# Exploring a minibinder's interface with NusB

The target is transcription antitermination protein NusB from *Rickettsia massiliae*.

Target sequence: MSSNKINKKSIARIAAVQAIYQNILQNNDDMDDIMQNVLSFYQNNNSITDLPENLKISLSISHFKMLVKSVFENINKLDEIIDNHLTNDKDPAHMPILLRALLRVSICELLFCPTTPAKVVINEYTDIANDMLNEHEIGFVNSVLDKIAKEHTRLI

Starting binder sequence: MSPKAKEILKQIYETKAKIKSLTAQLSVEHAKDDDSDKVKQLYLDKLLAAFKLEVLEADFAMQLAIDAQ

A model of the two together, with the target as the first chain:
Amino acid sequence: MSSNKINKKSIARIAAVQAIYQNILQNNDDMDDIMQNVLSFYQNNNSITDLPENLKISLSISHFKMLVKSVFENINKLDEIIDNHLTNDKDPAHMPILLRALLRVSICELLFCPTTPAKVVINEYTDIANDMLNEHEIGFVNSVLDKIAKEHTRLI
Amino acid sequence: MSPKAKEILKQIYETKAKIKSLTAQLSVEHAKDDDSDKVKQLYLDKLLAAFKLEVLEADFAMQLAIDAQ
């Protein structure tokens, strides 16, 4: 994560990745329950050690909800895109959960959120990948998002 | 314990240590200025480390299950 930059949409993207991670990990398809739990984590810190009582993260709730809802609405298409970028000798079922969650959200914003420029989307999710994933996985994210951005431009 | 499980466990301890360090830094910086950008960044860093710890603990549990097969 870029230090000194507290962007409401940047935080909403991290929260959306966390929500989709919990969806997959818990096999929980109750979107409203997942969104409530993640928002509680970011605003009330119910499951974290002591924090200053007046400290809250300023996250764009509307951007967070839009991302999570869009992923749920398009989950089969997103997974098809992700799985089609794997080589034939890779099993989609063995993809790490966090990597799949990040790809679902990032590809979803890239394809279905026209108000956010593709360069911004790629940079934001690359920053999340750098914080959370190993070098091999980061390279895969960069490769997938770059390819989709080129293909999306051609489809316009 | 397999080498993969040992590596994940090492990362869990490192992440727990990072959370402790961030908590201490947050306490110091919040006492100086409770609404500074530095305080807000430390809080976000702590939340991200906590999310990473959740991921690592799930990965560790899954790796232990694989190793037991």

All structures and effects on binding here are computed predictions, with nothing measured experimentally.

## The second helix

What follows from K40A/F51L/E54Q, given that binder K40 touches target I6, F51 sits among target Q18, Y21, L98 and M132, and E54 meets target Y21?

The modelled interface deteriorates sharply. The binder shifts, and its new leucine reaches only target Q18 and M132, while the glutamine hydrogen-bonds to Q18. Losing the ring's broad hydrophobic coverage is a likely cause, though that edit is not isolated.

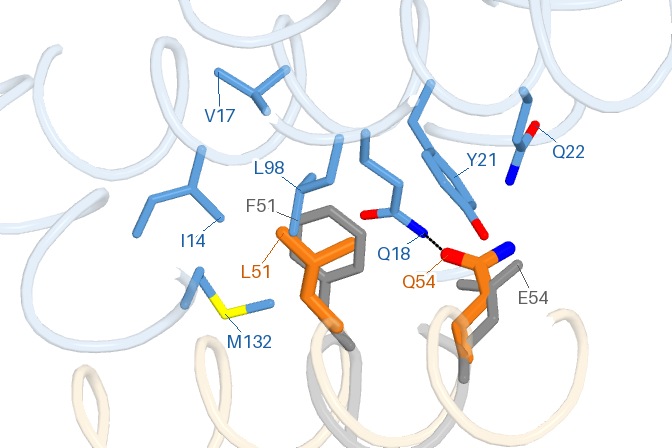
F51L and E54Q near target Q18, Y21, L98 and M132, with old side chains gray, new ones orange and target residues blue. Throughout, dashed lines are the polar contacts of just the one model drawn; a bond that most other predictions lack is treated as absent in the text.

How does E54Q fare within K40S/Y43K/E54Q, which also replaces a tyrosine lying against target L51, L55, K56 and I57?

Predicted binding is about the same. In a shifted pose, the lysine keeps only target L55, and the glutamine again bonds to target Q18. With E54Q and a shorter residue 40 tolerated here, suspicion for the earlier loss falls more heavily on F51L.

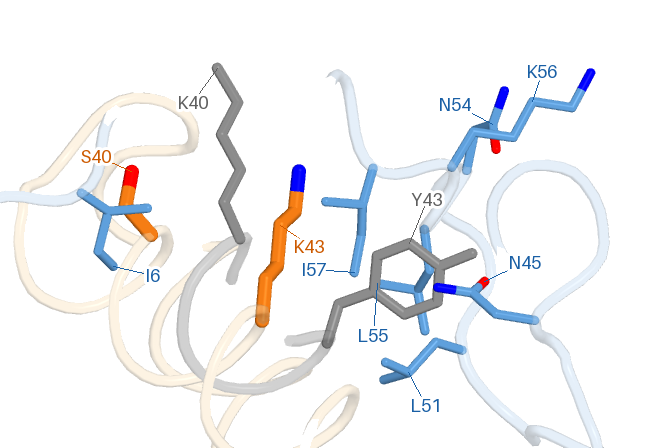
Y43K and K40S with target I6, L51, L55, K56 and I57.

Binder L47 rests against target F41, Y42 and I57. What does L47K do alone?

This variant is predicted to bind more tightly and becomes the working design. Lysine keeps all three contacts and adds hydrogen bonds to the target backbone at F41 and N44. Its hydrocarbon stem probably stands in for leucine while its amine reaches carbonyl oxygens.

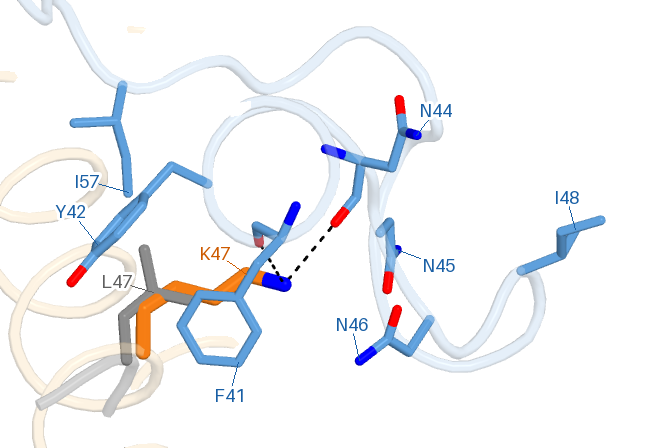
L47K beside target F41, Y42, N44 and I57.

L44V/K47S/L48K replaces that lysine along with binder L44, which touches target I6, I11 and I57, and binder L48, which touches target I14 and Y42. What is the net effect?

The modelled interface improves slightly, and all three edits carry forward. The binder repositions, with valine on target I11 and serine on target I11, I14 and Y42. The new lysine retains target I14 and forms salt bridges with D127 and D131. Together, these changes may offset the lost backbone bonds.

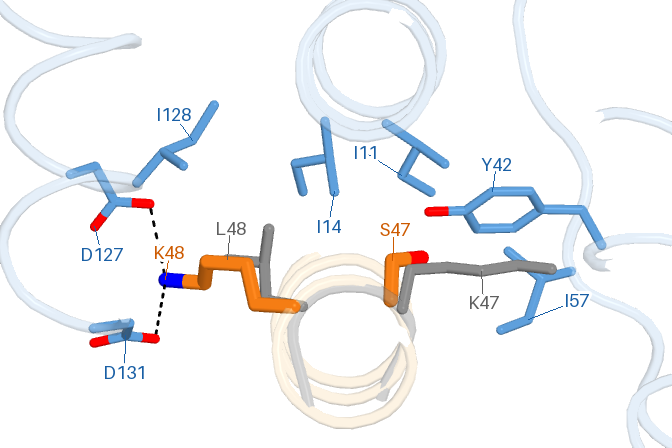
K47S and L48K near target I14, Y42, D127 and D131, with the old binder laid onto the new pose.

Binder K40 now hydrogen-bonds to target S3, while binder F51 and V55 share target Y21 and L98. What happens with K40L/F51L/V55W?

The variant is predicted to bind far more weakly. No reliable bound arrangement emerges, so its contacts cannot be read. F51L again accompanies a large loss, although the bulky tryptophan might also crowd this surface.

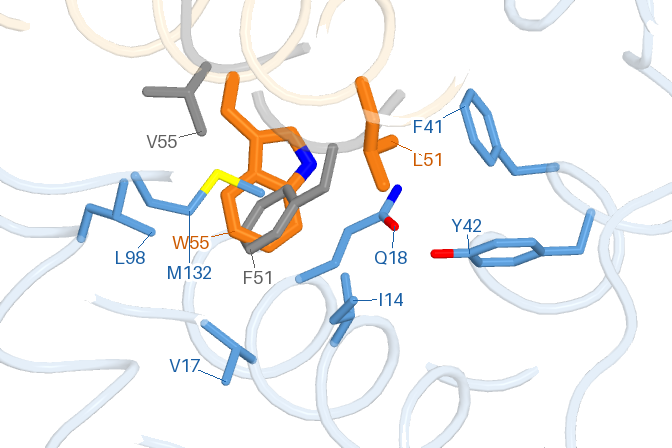
F51L and V55W with target I14, V17, Q18, L98 and M132.

What if K48L alone restores leucine in place of the lysine paired with target D127 and D131?

The modelled interface holds steady, and the working design keeps lysine. Leucine lies against target I14, I128, D131 and M132. Hydrophobic contact apparently substitutes for the salt bridges, so they cannot take sole credit for the earlier gain.

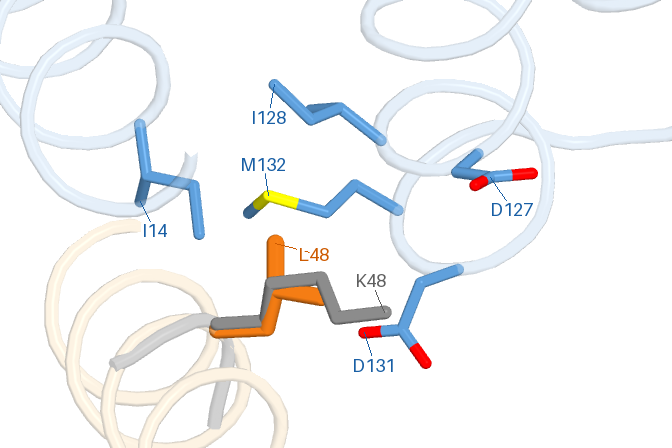
K48L among target I14, D127, I128, D131 and M132.

## Both helices and the target's loop

Binder T15 has no stable partner, Y43 touches target I57, and S47 touches target I11, I14 and Y42. Where does T15Q/Y43E/S47A lead?

Predicted binding hardly moves, so the edits are dropped. The glutamine remains unengaged, the glutamate hydrogen-bonds to target N7, and the alanine keeps target I11 and Y42. The serine's hydroxyl seems dispensable in this pose.

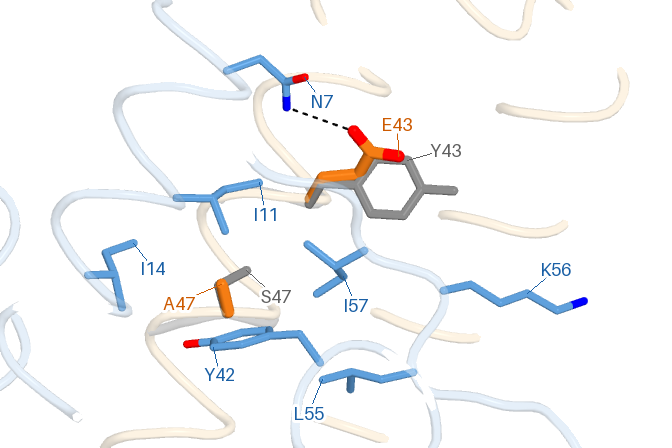
S47A and Y43E near target N7, I11, Y42 and I57.

How about T23I/K40A/A50L, where the threonine touches target L51, the lysine bonds to target S3, and the original alanine meets target F41?

The modelled interface is comparable, and the working design stays. Isoleucine adds target P52 and L55, and leucine adds target I48, but residue 40 retains only target N7. Contacts lost elsewhere, including binder H30 with target L55, may cancel the extra packing.

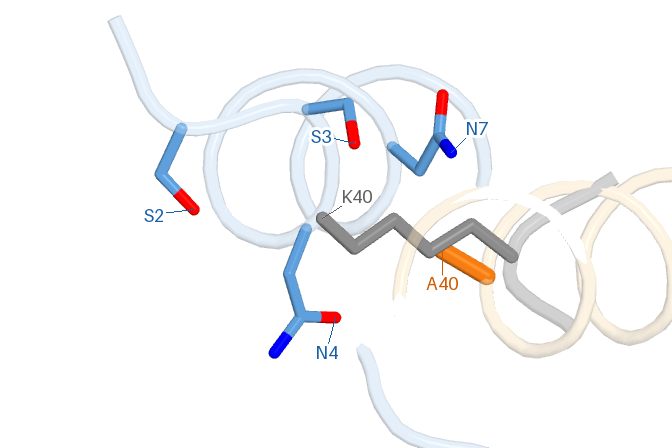
K40A beside target S2, S3, N4 and N7.

S27E/K40A/K46L removes the same lysine, plus a serine that grazes target L55 and another lysine lying on target I57. How does this combination compare?

It is predicted to bind more tightly and becomes the working design. The glutamate rests on target P52 and L55, the leucine spans target T49, L51 and I57, and the alanine touches target S3 and N7. Binder T23 and Y43 also gain hydrogen bonds to the target backbone at T49 and L55, respectively. A closer fit to this largely hydrophobic loop is a plausible explanation, though no single edit can be credited.

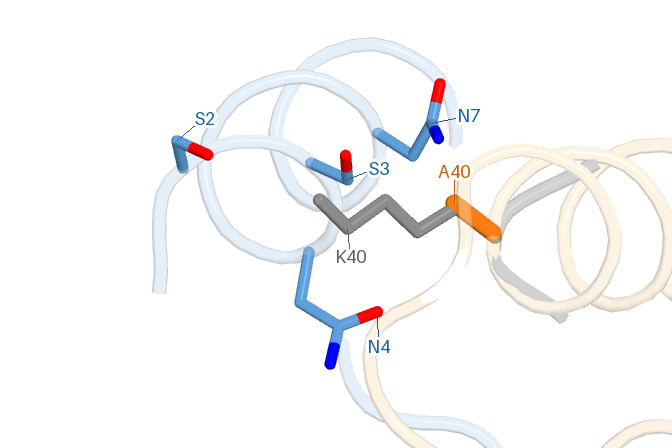
K40A with target S2, S3, N4 and N7.

Binder S36 skims target S3, V44 touches target N7, and E54 hydrogen-bonds to target Q18 and Q22. What comes of S36T/V44N/E54I?

Predicted binding stays level, and nothing carries forward. The threonine and asparagine make only glancing contacts, while isoleucine trades the hydrogen bonds for packing against target F41. Those bonds therefore appear replaceable.

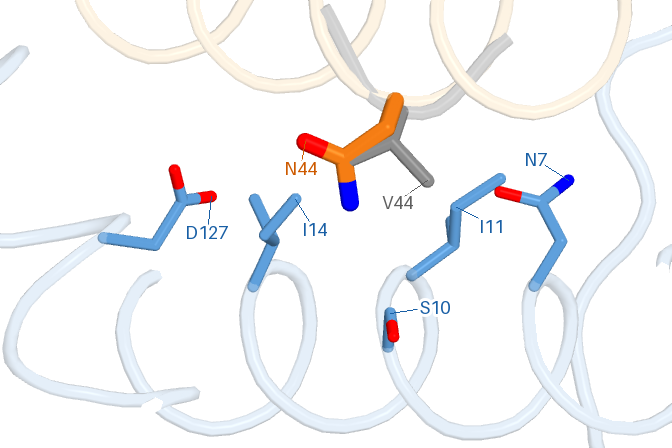
V44N near target N7, S10, I11, I14 and D127.

What does L26I/Y43I/L46Q do where binder L26 touches target L51, Y43 holds target L55 and I57, and L46 spans target T49, L51 and I57?

The modelled interface deteriorates slightly. Residue 26 keeps its partner, but residue 43 loses target L55, backbone bond included, and the glutamine loses target I57. Thinner coverage of the loop probably accounts for the small cost.

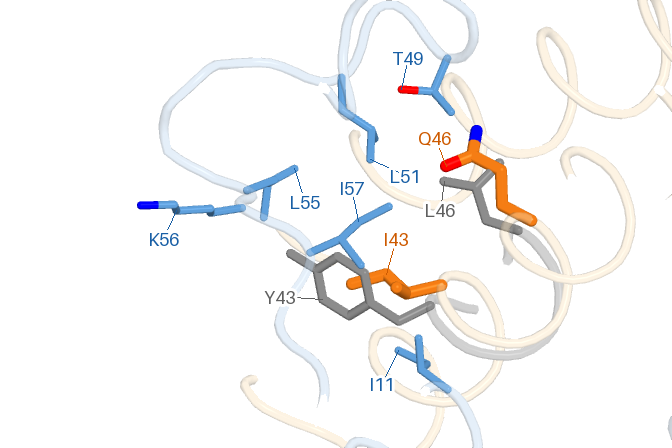
Y43I and L46Q with target T49, L51, L55 and I57.

## The binder's loop and the interface edges

Binder T23 and K52 bond to the target backbone at T49 and D131, respectively, and binder D35 brushes target S3 and N4. How does T23L/D35I/K52N fare?

Expected binding is essentially unchanged, leaving the working design in place. Both bonds disappear, but leucine meets target P52 and asparagine retains target M132. New contacts from binder K16 and I19 to target D50 may help compensate.

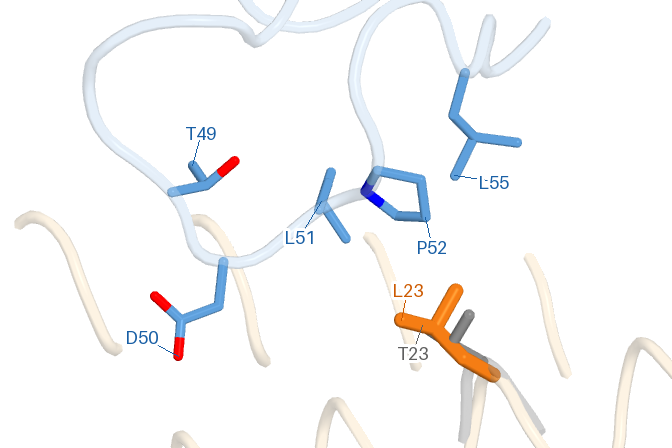
T23L beside target T49, D50, L51 and P52.

What about I19T/D34H/D35N, replacing an isoleucine on target T49 and two loop aspartates that just reach target N4?

The modelled interface is much the same, and these edits are not kept. The threonine has no lasting contact, the histidine stays marginal, and the asparagine hydrogen-bonds to target N4. These peripheral interactions seem either minor or mutually offsetting.

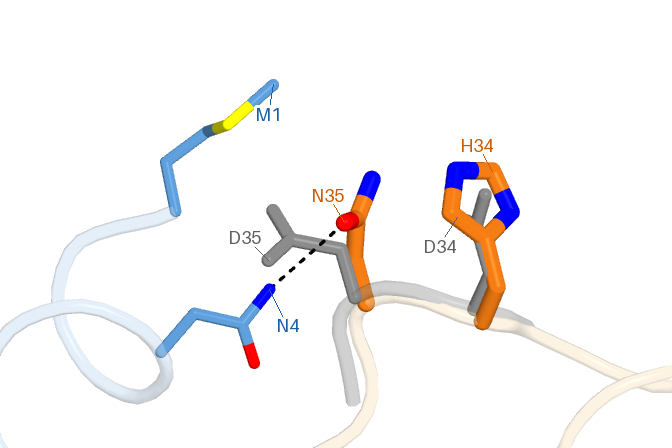
D35N and D34H near target M1 and N4.

Binder T23 and Y43 bond to the target backbone at T49 and L55, while binder M62 grazes target L25. What results from T23I/Y43E/M62E?

The variant is predicted to bind slightly more weakly. Isoleucine touches target D50 and L51, binder E43 bonds to target N7, and residue 62 disengages. Losing both backbone bonds may explain the cost, since Y43E was tolerated before the tyrosine had its bond to target L55.

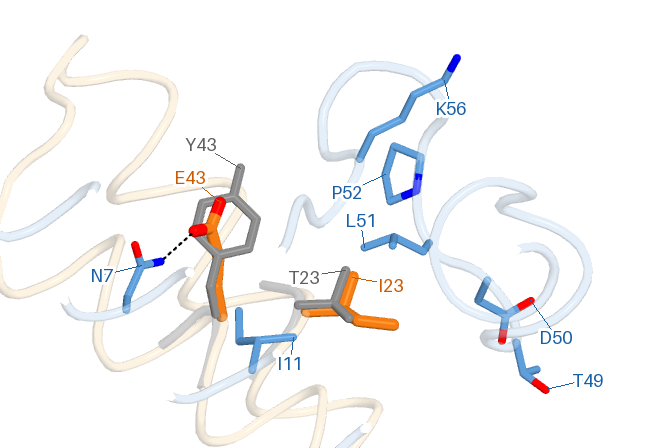
Y43E and T23I with target N7, T49, D50 and L51.

How does T23I behave within T23I/A50L/A61S, given that binder A50 touches target F41 and binder A61 has no regular partner?

No clear change in binding is predicted, and the working design stands. Isoleucine covers target L51, P52 and L55, leucine adds target T49, and serine remains free. Extra packing plausibly makes up for the threonine's lost bond.

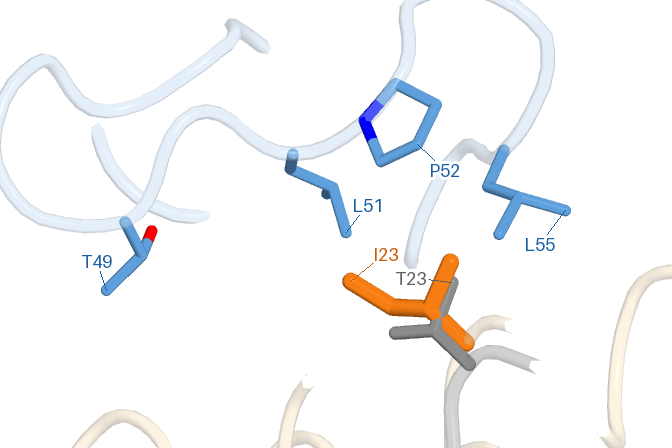
T23I among target T49, L51, P52 and L55.

## Around target I14 and D127

Binder H30 touches target L55, D35 skims target S3 and N4, and K48 forms salt bridges with target D127 and D131. What does H30T/D35S/K48Y do?

The modelled interface deteriorates. Threonine keeps target L55, and serine meets target M1. Tyrosine lies on target I14, D127, I128 and D131 without salt bridges, and binder K52 loses its backbone bond to target D131. Because leucine was tolerated at position 48, lost charge alone is an unlikely explanation. The ring may fit poorly, or the other edits may contribute.

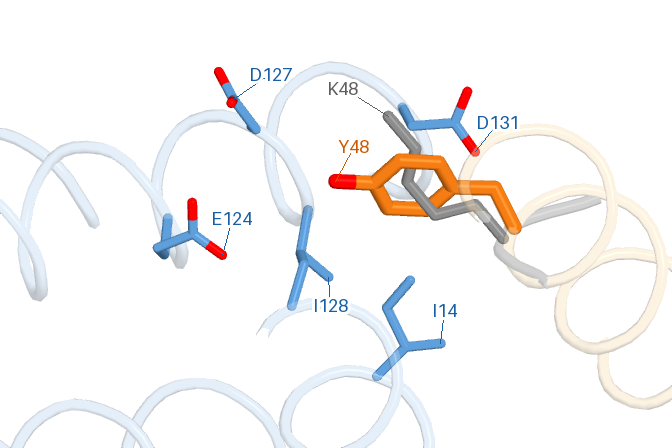
K48Y near target I14, D127, I128 and D131.

What happens when V44F/S47T/A50L enlarges residues touching target N7, I11 and F41, respectively?

Predicted binding remains about equal, so the edits are left out. Phenylalanine reaches target I6, S10, I11, I14, D127 and I128, threonine adds target I14 and Y42, and leucine adds target I48 and T49. Meanwhile, binder I19, T23 and L26 lose interactions with target T49 and L51, suggesting that one helix gains at the other's expense.

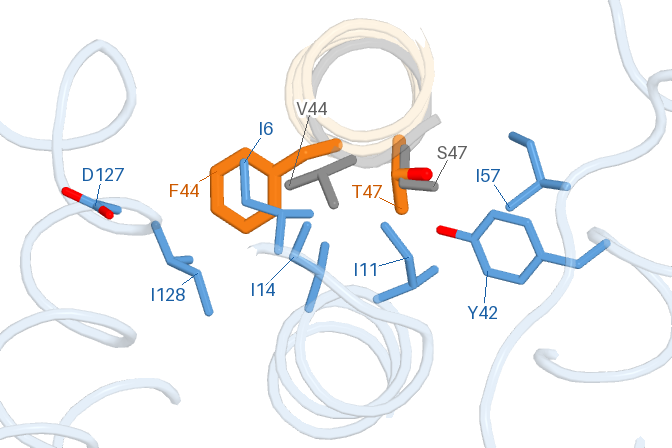
V44F and S47T with target I6, I11, I14, Y42 and I128.

## The whole interface

The best design overall carries S27E/K40A/L44V/K46L/L47S/L48K. Its interface is confidently modelled, and it is predicted to bind far more tightly than the start.

Final binder sequence: MSPKAKEILKQIYETKAKIKSLTAQLEVEHAKDDDSDKVAQLYVDLSKAAFKLEVLEADFAMQLAIDAQ

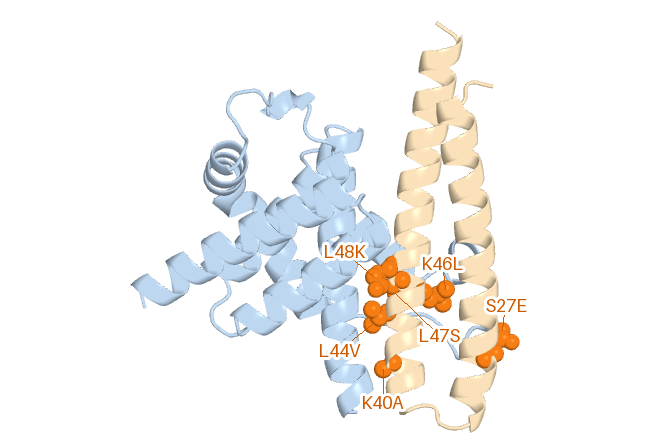
The final complex, with the target pale blue, the binder pale orange and side chains that differ from the start as orange spheres.

The predictions favor phenylalanine at binder position 51, covering target I14, V17, Q18, Y21, L98 and M132, with a compact valine at binder position 55. Along the target's T49 to I57 stretch, they favor binder L46 and E27 together, supported by backbone hydrogen bonds from binder Y43 and the more replaceable T23. Binder position 48 accepts lysine for the target's aspartates or leucine for their hydrophobic neighbors. At binder position 47, lysine suits the starting pose, while small residues serve after the shift, and alanine suffices at position 40.

The predictions disfavor combinations that shrink binder F51 to leucine, put bulky rings at binder positions 48 or 55, or strip several contacts from the target's loop at once. Extra bulk elsewhere brings no clear predicted gain when it displaces existing contacts.